The starting design was an antibody Fv modelled against a DUF2442 domain-containing protein from Campylobacter. All structures and binding effects described here were computed, not measured.

Target: MFCKITSVKALENYTLLIGFDDGKKFIYDILSLCEKFEVFRDLKTIKGLFKQVKIEPKGYALSWNSSIDISADEIYFGDTTKFVGG

Starting design: VH: QVQLVQSGAEVKKPGSSVKVSCKASGGTFKPYVISWVRQAPGQGLEWMGGIVLGYGTTNYAQKFQGRVTITADESTSTAYMELSSLRSEDTAVYYCAREERYISGLRARSRVYFAIWGQGTTVTVSS VL: QSALTQPASVSASPGQSITISCTGTSSDVELINGVSWYQQHPGKAPKLLIFDVSKRASGVSHRFSGSKSGNTASLTISGLQAEDEADYYCASQDEDGNWVFGTGTKVTVL

The two are predicted to dock like this:
Amino acid sequence: MFCKITSVKALENYTLLIGFDDGKKFIYDILSLCEKFEVFRDLKTIKGLFKQVKIEPKGYALSWNSSIDISADEIYFGDTTKFVGG
Amino acid sequence: QVQLVQSGAEVKKPGSSVKVSCKASGGTFKPYVISWVRQAPGQGLEWMGGIVLGYGTTNYAQKFQGRVTITADESTSTAYMELSSLRSEDTAVYYCAREERYISGLRARSRVYFAIWGQGTTVTVSS
Amino acid sequence: QSALTQPASVSASPGQSITISCTGTSSDVELINGVSWYQQHPGKAPKLLIFDVSKRASGVSHRFSGSKSGNTASLTISGLQAEDEADYYCASQDEDGNWVFGTGTKVTVL
Repeated sequence: MFCKITSVKALENYTLLIGFDDGKKFIYDILSLCEKFEVFRDLKTIKGLFKQVKIEPKGYALSWNSSIDISADEIYFGDTTKFVGG
Repeated sequence: QVQLVQSGAEVKKPGSSVKVSCKASGGTFKPYVISWVRQAPGQGLEWMGGIVLGYGTTNYAQKFQGRVTITADESTSTAYMELSSLRSEDTAVYYCAREERYISGLRARSRVYFAIWGQGTTVTVSS
Repeated sequence: QSALTQPASVSASPGQSITISCTGTSSDVELINGVSWYQQHPGKAPKLLIFDVSKRASGVSHRFSGSKSGNTASLTISGLQAEDEADYYCASQDEDGNWVFGTGTKVTVL
């Protein structure tokens, strides 16, 4: 696997700036996930939760709590990812 | 129906280089990973490296670091593997294969496998 | 460092069942958790049979099944047929994105 997450920053409007170990950086739109998947709706409705994003050990995923996560592969290879640079 | 079609057989002298192509057809879009795997006569499968089409990221097996260069032409969906400083031990069939990814659980790394293989390219290194 | 060890050969008569083991080193438990299995006939490219330990690839006979226990994955071929005579490889990707192939098993149908 080429893609481990090394950095994450919560931006305005439910957007993440995500860096990978190959130097690639992505702007990732959580709003589109909230429309597709019910579990992500809490990121909009629970005050402060979105900004609590963490990188899981070894960089395989981002998580917000025990119920809400997204894999590094979904970010790196997924359709909702916007490539920024690297 | 995705297919991988490789370039034809090559006969090379020691010290030269070989460049094998692997063209993807059948409508799968970027990003995806093409790996290169070789098999010497009577031997097992040996991974050489891979490239992410769409992003250009490469990863090389330590054994081949410095001798292998993997590249891609995004416009033709073609990956290339170039092996330099050839030796007789490099005589093998060279395969390209595409990785498929399966997410098996929360916070788990993806399970990856080679869903589709090229037909193989025989490279013979002899004096 | 990482390795997947298989028996060199396994043989049985038509109609019997065989099991091929794929044993990882004790230092990388994740290597076994994502094992895939490949069949290779002479002169042909490998063909995916099983991924994620136990999931059959599309179009693969239900005679092929996969499992794991501890640090060992297994491929079982039931109802052995002449066309099952081939080489079989397990494989997995390590944490650094490197692929490890098993040592390979030649299956002979008696």

Binder residues carry H: or L: for the heavy or light chain, target residues have no prefix, and numbering is sequential along each chain.

CDR-H1 and CDR-H2 covered an aromatic patch, with H:V33 against F2 and F77, H:V52 against F2 and Y76, and H:Y55 among F26, Y76 and F83. CDR-H3 lay along an acidic stretch, where H:R101 paired with D73, and CDR-L3 met M1, K4 and K58. Each variant was built on the best design so far, called the reference.

## Variant 1: H:V52→L

Against the reference, H:V52→L was predicted to give a far poorer binder. Valine had nestled against F2 and Y76, and with leucine no reliable pose emerged. The longer side chain may not have fitted among the rings.

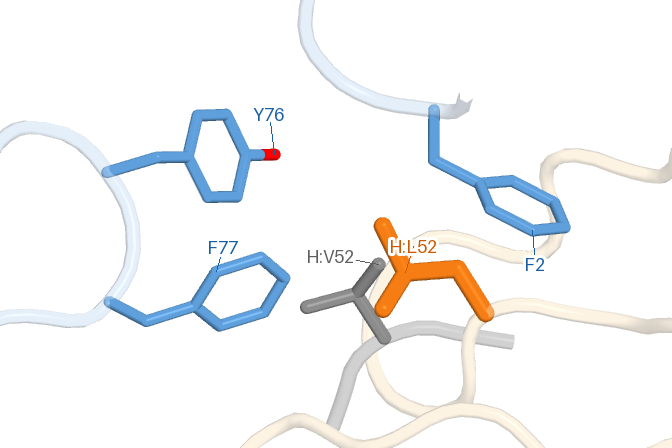
H:V52→L near F2, Y76 and F77, with the old side chain gray, the new one orange and target residues blue. Throughout, dashed lines are the polar contacts of just the one model drawn; the discussion ignores those that don't recur across predictions.

## Variant 2: H:L106→D

After H:L106→D, predicted affinity was higher, and this became the reference. Leucine had rested against D69, a poor partner for a hydrocarbon, while aspartate only grazed F37. H:V52 also reached F77, but the contacts did not clearly explain the gain.

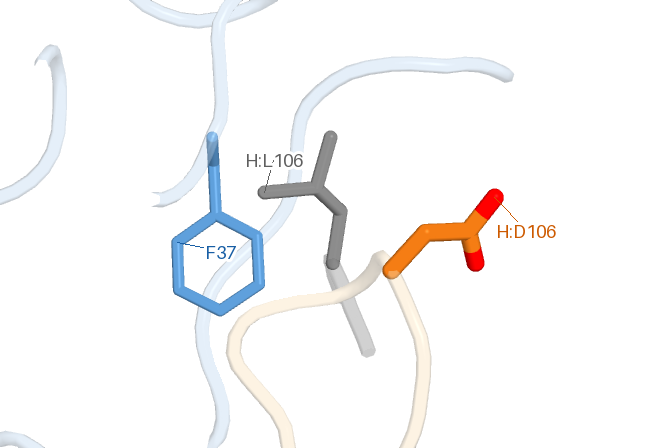
H:L106→D near F37, with the old binder laid onto the new pose.

## Variant 3: H:K30→P

With H:K30→P, the binder was expected to bind about as before, and the reference stayed. Lysine had formed a salt bridge with D79 and a hydrogen bond to the F77 backbone. Proline made no lasting contact, so those links seemed dispensable, or were offset as H:P31 settled against F77.

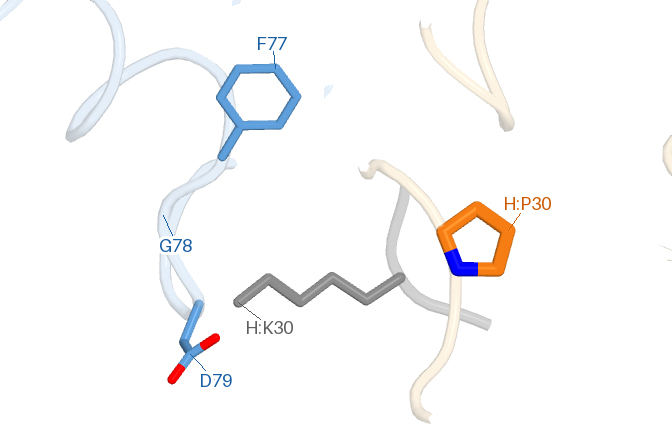
H:K30→P near F77, G78 and D79.

## Variant 4: H:N59→K

H:N59→K was predicted to give a better binder and was carried forward. Lysine kept asparagine's contact with F2 and added a hydrogen bond to Y60, plausibly because its long chain could lie along one ring while its amine reached the other. Meanwhile H:R101 switched its salt bridge from D73 to E74.

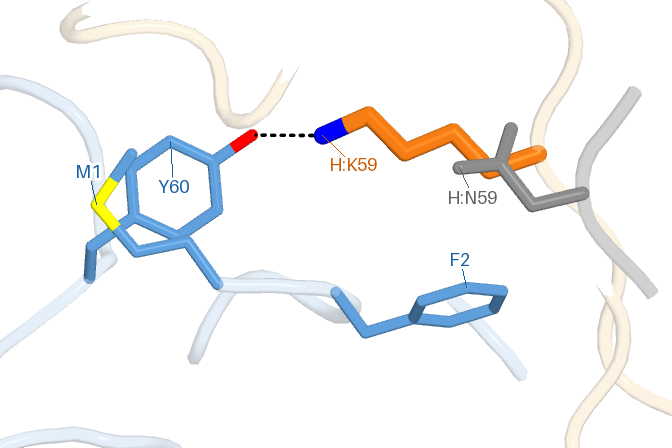
H:N59→K near M1, F2 and Y60.

## Variant 5: H:I103→Y

After H:I103→Y, computed affinity was lower, and isoleucine was kept. Both residues touched F37 and E74, and tyrosine added contact with K36 and a hydrogen bond to E74. However, H:V33 lost F77 and H:V52 lost Y76, suggesting that the bulky ring disturbed the fit elsewhere.

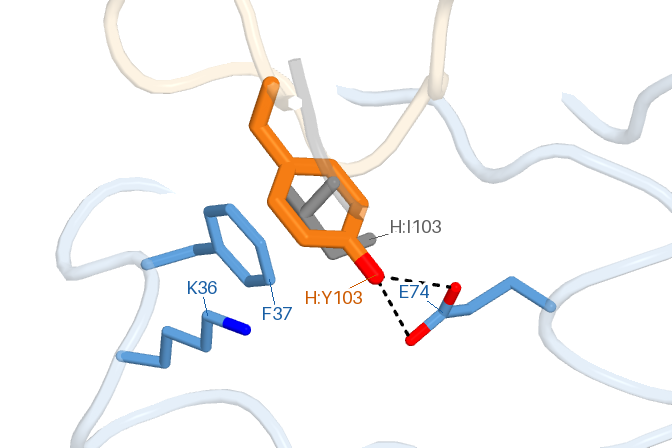
H:I103→Y near K36, F37 and E74.

## Variant 6: H:V112→M

With H:V112→M, modelled binding was about as tight as before, and the change was not kept. Valine had made no stable contact, whereas methionine reached D73 and F77. H:P31 lost F77 at the same time, so one contact may simply have replaced another.

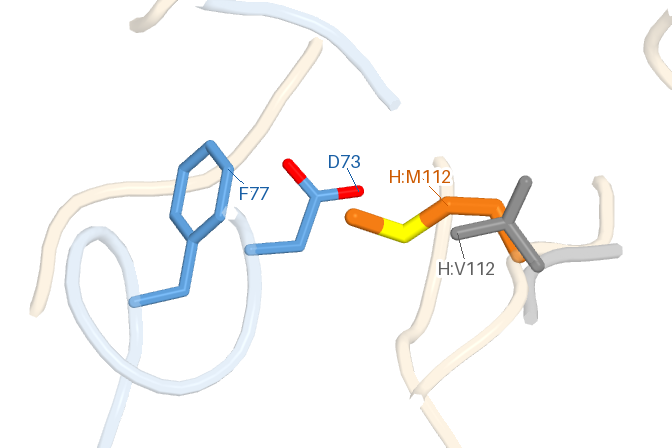
H:V112→M near D73 and F77.

## Variant 7: H:I103→H

H:I103→H was predicted to give a poorer binder and was dropped. Histidine stayed against F37 but traded isoleucine's packing against E74 for a hydrogen bond, while H:S110 lost its own bond to E74. As with tyrosine, a polar ring seemed a poor substitute for an aliphatic side chain.

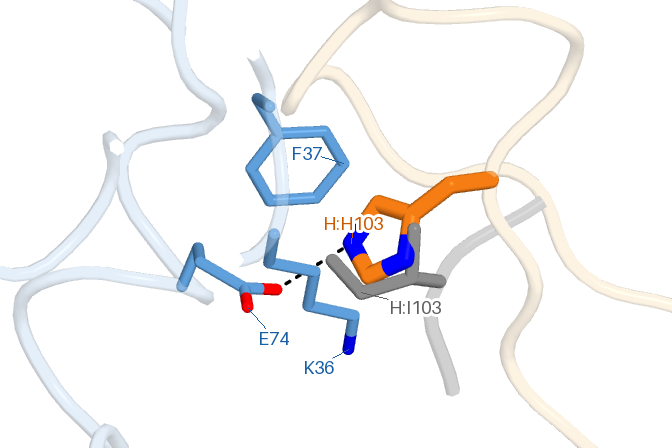
H:I103→H near K36, F37 and E74.

## Variant 8: H:R101→K

After H:R101→K, predicted affinity was lower, so arginine stayed. Lysine preserved the E74 salt bridge and the contact with F77, but lost arginine's contact with D73 and its hydrogen bond to the F77 backbone. Positive charge alone was apparently not enough.

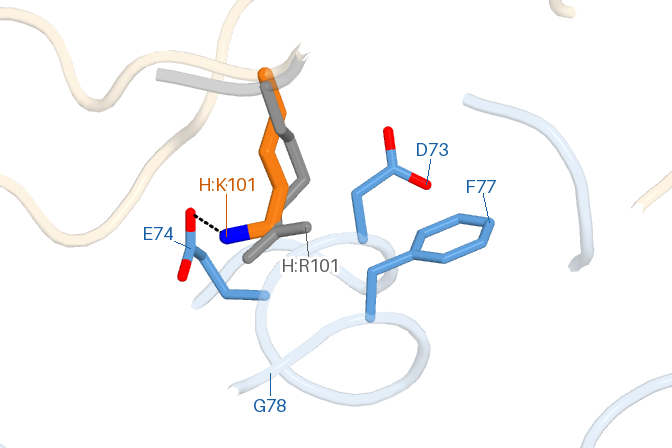
H:R101→K near D73, E74, F77 and G78.

## Variant 9: H:R101→Y

With H:R101→Y, the binder was expected to bind more loosely, and the reference stood. Tyrosine lay against D73, E74 and F77 without the salt bridge or backbone hydrogen bond. Taken with the lysine result, this suggested that the site favored arginine's combination of charge and a broad, hydrogen-bonding tip.

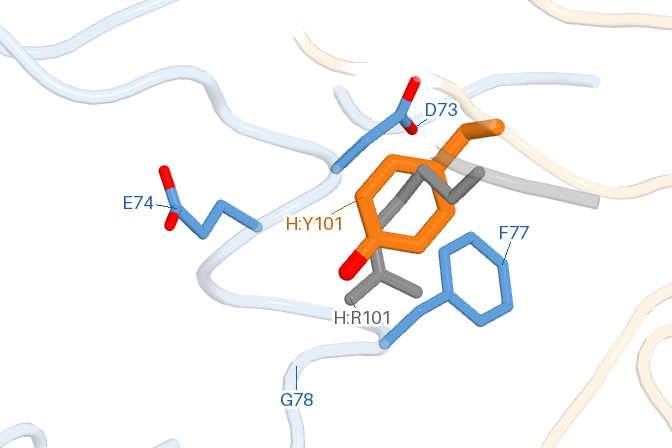
H:R101→Y near D73, E74, F77 and G78.

## Variant 10: H:F29→R, H:I103→L, H:S110→V

Together, H:F29→R, H:I103→L and H:S110→V were predicted to give a better binder, which became the reference. H:R29 formed a salt bridge with D79, where phenylalanine had made no lasting contact. H:L103 retained F37 and E74 and added a backbone hydrogen bond to K36.

H:V110 gave up serine's side-chain hydrogen bonds but kept the backbone bond to S71, and fitted against S71, D73 and E74. H:R101 paired with D73 again. No single change could be given the credit.

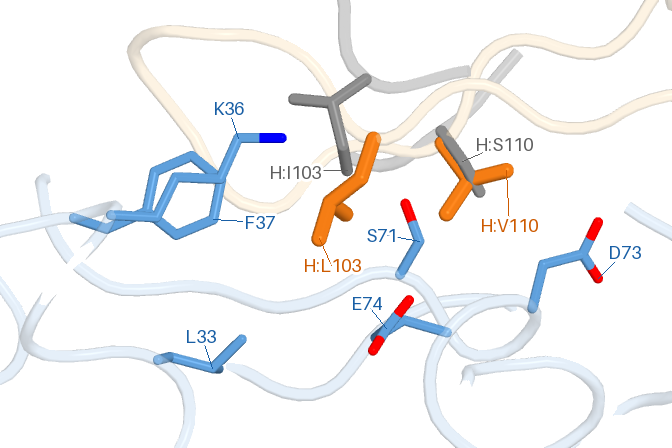
H:S110→V and H:I103→L near L33, K36, F37, S71, D73 and E74.

## Variant 11: H:P31→T, H:V110→S, L:D96→G

After H:P31→T, H:V110→S and L:D96→G, computed affinity was far lower, and none was kept. Threonine still met F77, but serine lost valine's contacts with D73 and E74. Glycine gave up the K58 salt bridge and the backbone bond to Y60, although L:E95 took over both. Lost packing or more flexible loops may have contributed.

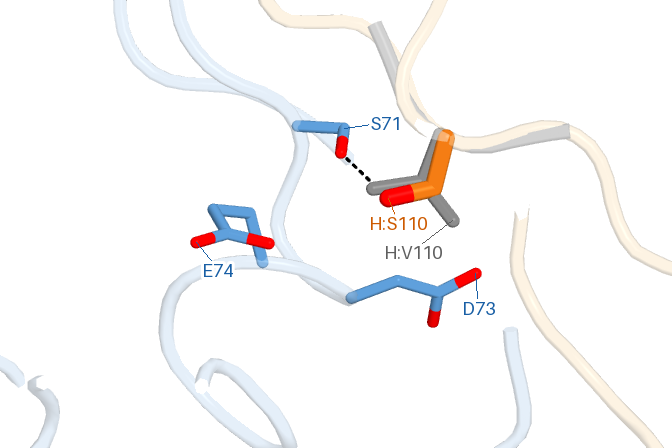
H:V110→S near S71, D73 and E74.

## Variant 12: H:V52→G, H:R101→L, H:R109→L

With H:V52→G, H:R101→L and H:R109→L, the binder was expected to bind far more loosely, and the reference stayed. No dependable pose was found. The changes removed the valine touching F2, Y76 and F77, the arginine paired with D73, and an arginine that only brushed D69 and S71. The earlier single changes made the first two the likelier causes.

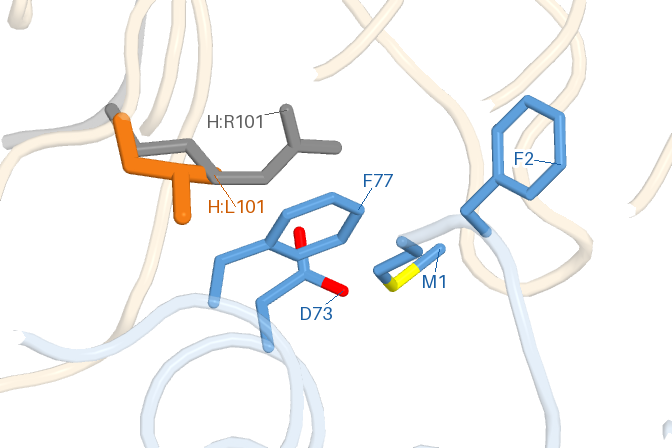
H:R101→L near M1, F2, D73 and F77, with the variant laid onto the earlier design's pose.

## Variant 13: H:K59→N, H:V110→S, L:E95→D

H:K59→N, H:V110→S and L:E95→D were predicted to give a poorer binder and were set aside. Asparagine lost the Y60 hydrogen bond, and serine again lost D73 and E74. The shorter L:D95 left K58 and made a backbone bond with M1, while L:D96 lost its K58 salt bridge. The result agreed with the earlier gain from H:K59 but did not isolate it.

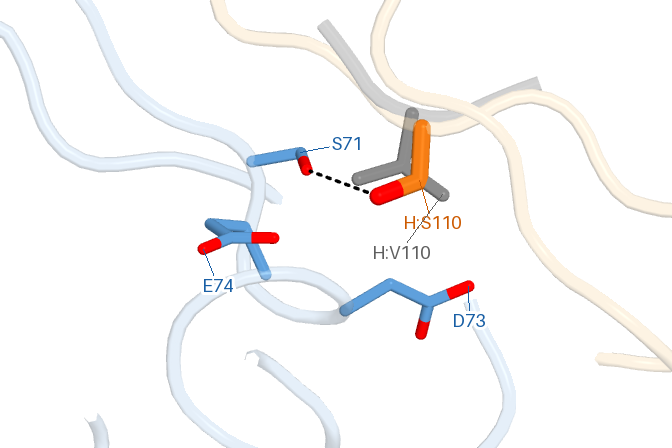
H:V110→S near S71, D73 and E74.

## Variant 14: H:L103→I, H:R107→S, L:G97→I

After H:L103→I, H:R107→S and L:G97→I, predicted affinity was far lower, and the reference held. H:I103 kept F37 but lost K36 and E74. Serine could not replace arginine's salt bridge with D69, hydrogen bond to the S66 backbone or contact with S67. L:I97 pressed against F2 and Y60, where glycine had hardly touched the target, and may have displaced H:K59, whose bond to Y60 disappeared.

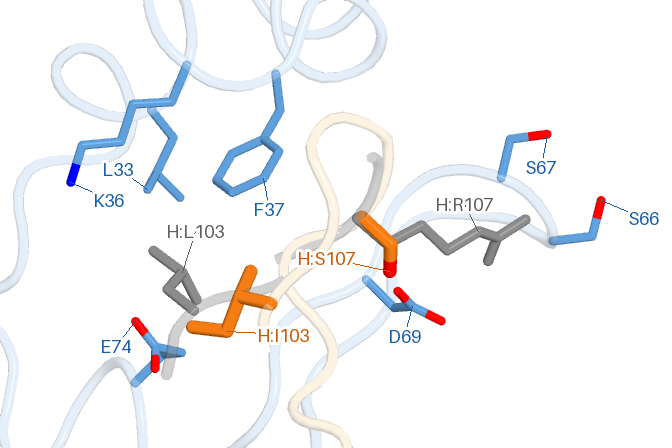
H:L103→I and H:R107→S near L33, K36, F37, S66, S67, D69 and E74.

## Variant 15: H:V52→T, H:T58→R, H:R107→K

With H:V52→T, H:T58→R and H:R107→K, modelled binding was looser, and the variant was dropped. H:T52, valine-shaped but more polar, kept F2 and F77 and lost Y76. Position H:58 only skimmed F2 before and after. Despite its charge, H:K107 lost the links to S66, S67 and D69. Either loss could have mattered.

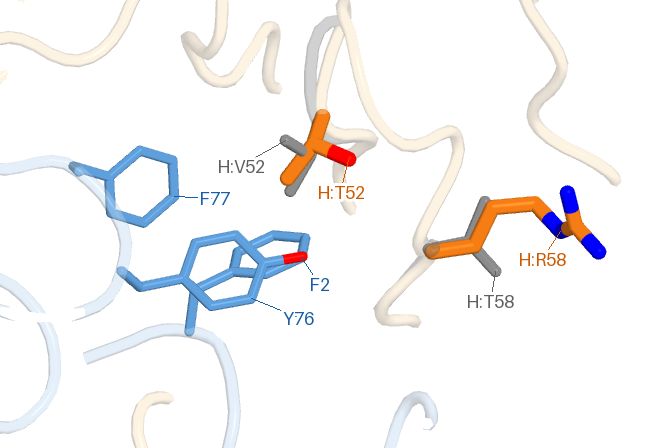
H:V52→T and H:T58→R near F2, Y76 and F77.

## Variant 16: H:G50→L, H:T57→S, H:L103→H

H:G50→L, H:T57→S and H:L103→H were predicted to give a poorer binder and were not kept. H:L50 leaned on F2, which glycine had only grazed, while H:V33 lost F2 and H:K59 lost Y60, hinting at crowding. Serine retained threonine's hydrogen bonds to D22 and Y76 but lost C3. Histidine stayed against F37 and hydrogen-bonded to K36 and E74, but no longer packed against E74.

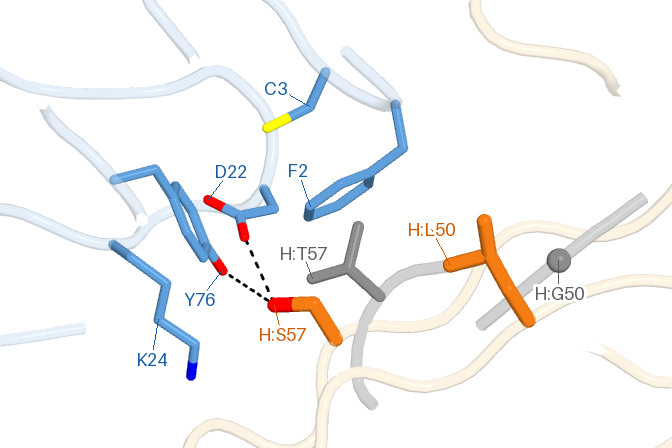
H:T57→S and H:G50→L near F2, C3, D22, K24 and Y76.

## The resulting design

Variant 10 was the best overall, carrying H:F29→R, H:N59→K, H:I103→L, H:L106→D and H:S110→V. It was predicted to bind far better than the start, with a confidently modelled interface.

Final design: VH: QVQLVQSGAEVKKPGSSVKVSCKASGGTRKPYVISWVRQAPGQGLEWMGGIVLGYGTTKYAQKFQGRVTITADESTSTAYMELSSLRSEDTAVYYCAREERYLSGDRARVRVYFAIWGQGTTVTVSS VL: QSALTQPASVSASPGQSITISCTGTSSDVELINGVSWYQQHPGKAPKLLIFDVSKRASGVSHRFSGSKSGNTASLTISGLQAEDEADYYCASQDEDGNWVFGTGTKVTVL

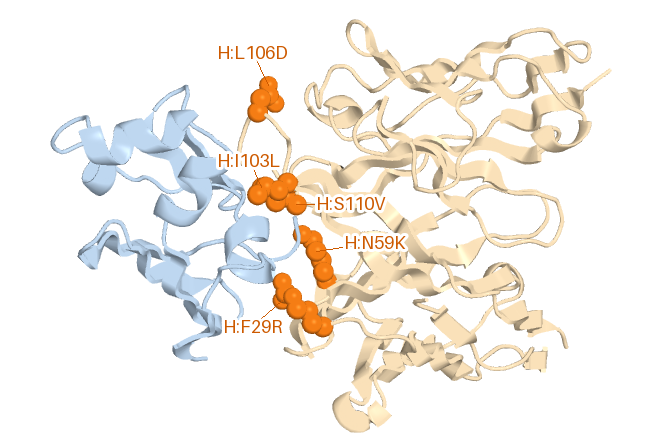
The whole final complex, with the target pale blue, the binder pale orange and side chains that differ from the start as orange spheres.

## What the predictions favored

On the aromatic patch around F2, Y76 and F77, the predictions favored compact hydrophobic residues, notably valine at H:52. H:P31, H:V33 and H:Y55 completed that cover, with H:T57 hydrogen-bonded to D22 and Y76. Lysine was preferred to asparagine at H:59, where it spanned F2 and Y60.

Along the acidic face, they favored arginine at H:101, beside D73 and E74. Arginines at H:107 and H:29, paired with D69 and D79, also belonged to the best design, though neither was tested alone. The same caution applied to H:L103 against F37, H:V110 against S71, D73 and E74, and L:D96 opposite K58. Aspartate was preferred to leucine at H:106 despite making little contact.

The predictions argued against leucine at H:52, polar rings at H:103 and lysine or tyrosine at H:101. Less certainly, they disfavored shortening H:R107 or filling the glycine positions H:50 and L:97 near F2. An added contact often brought no predicted gain when existing ones were lost with it.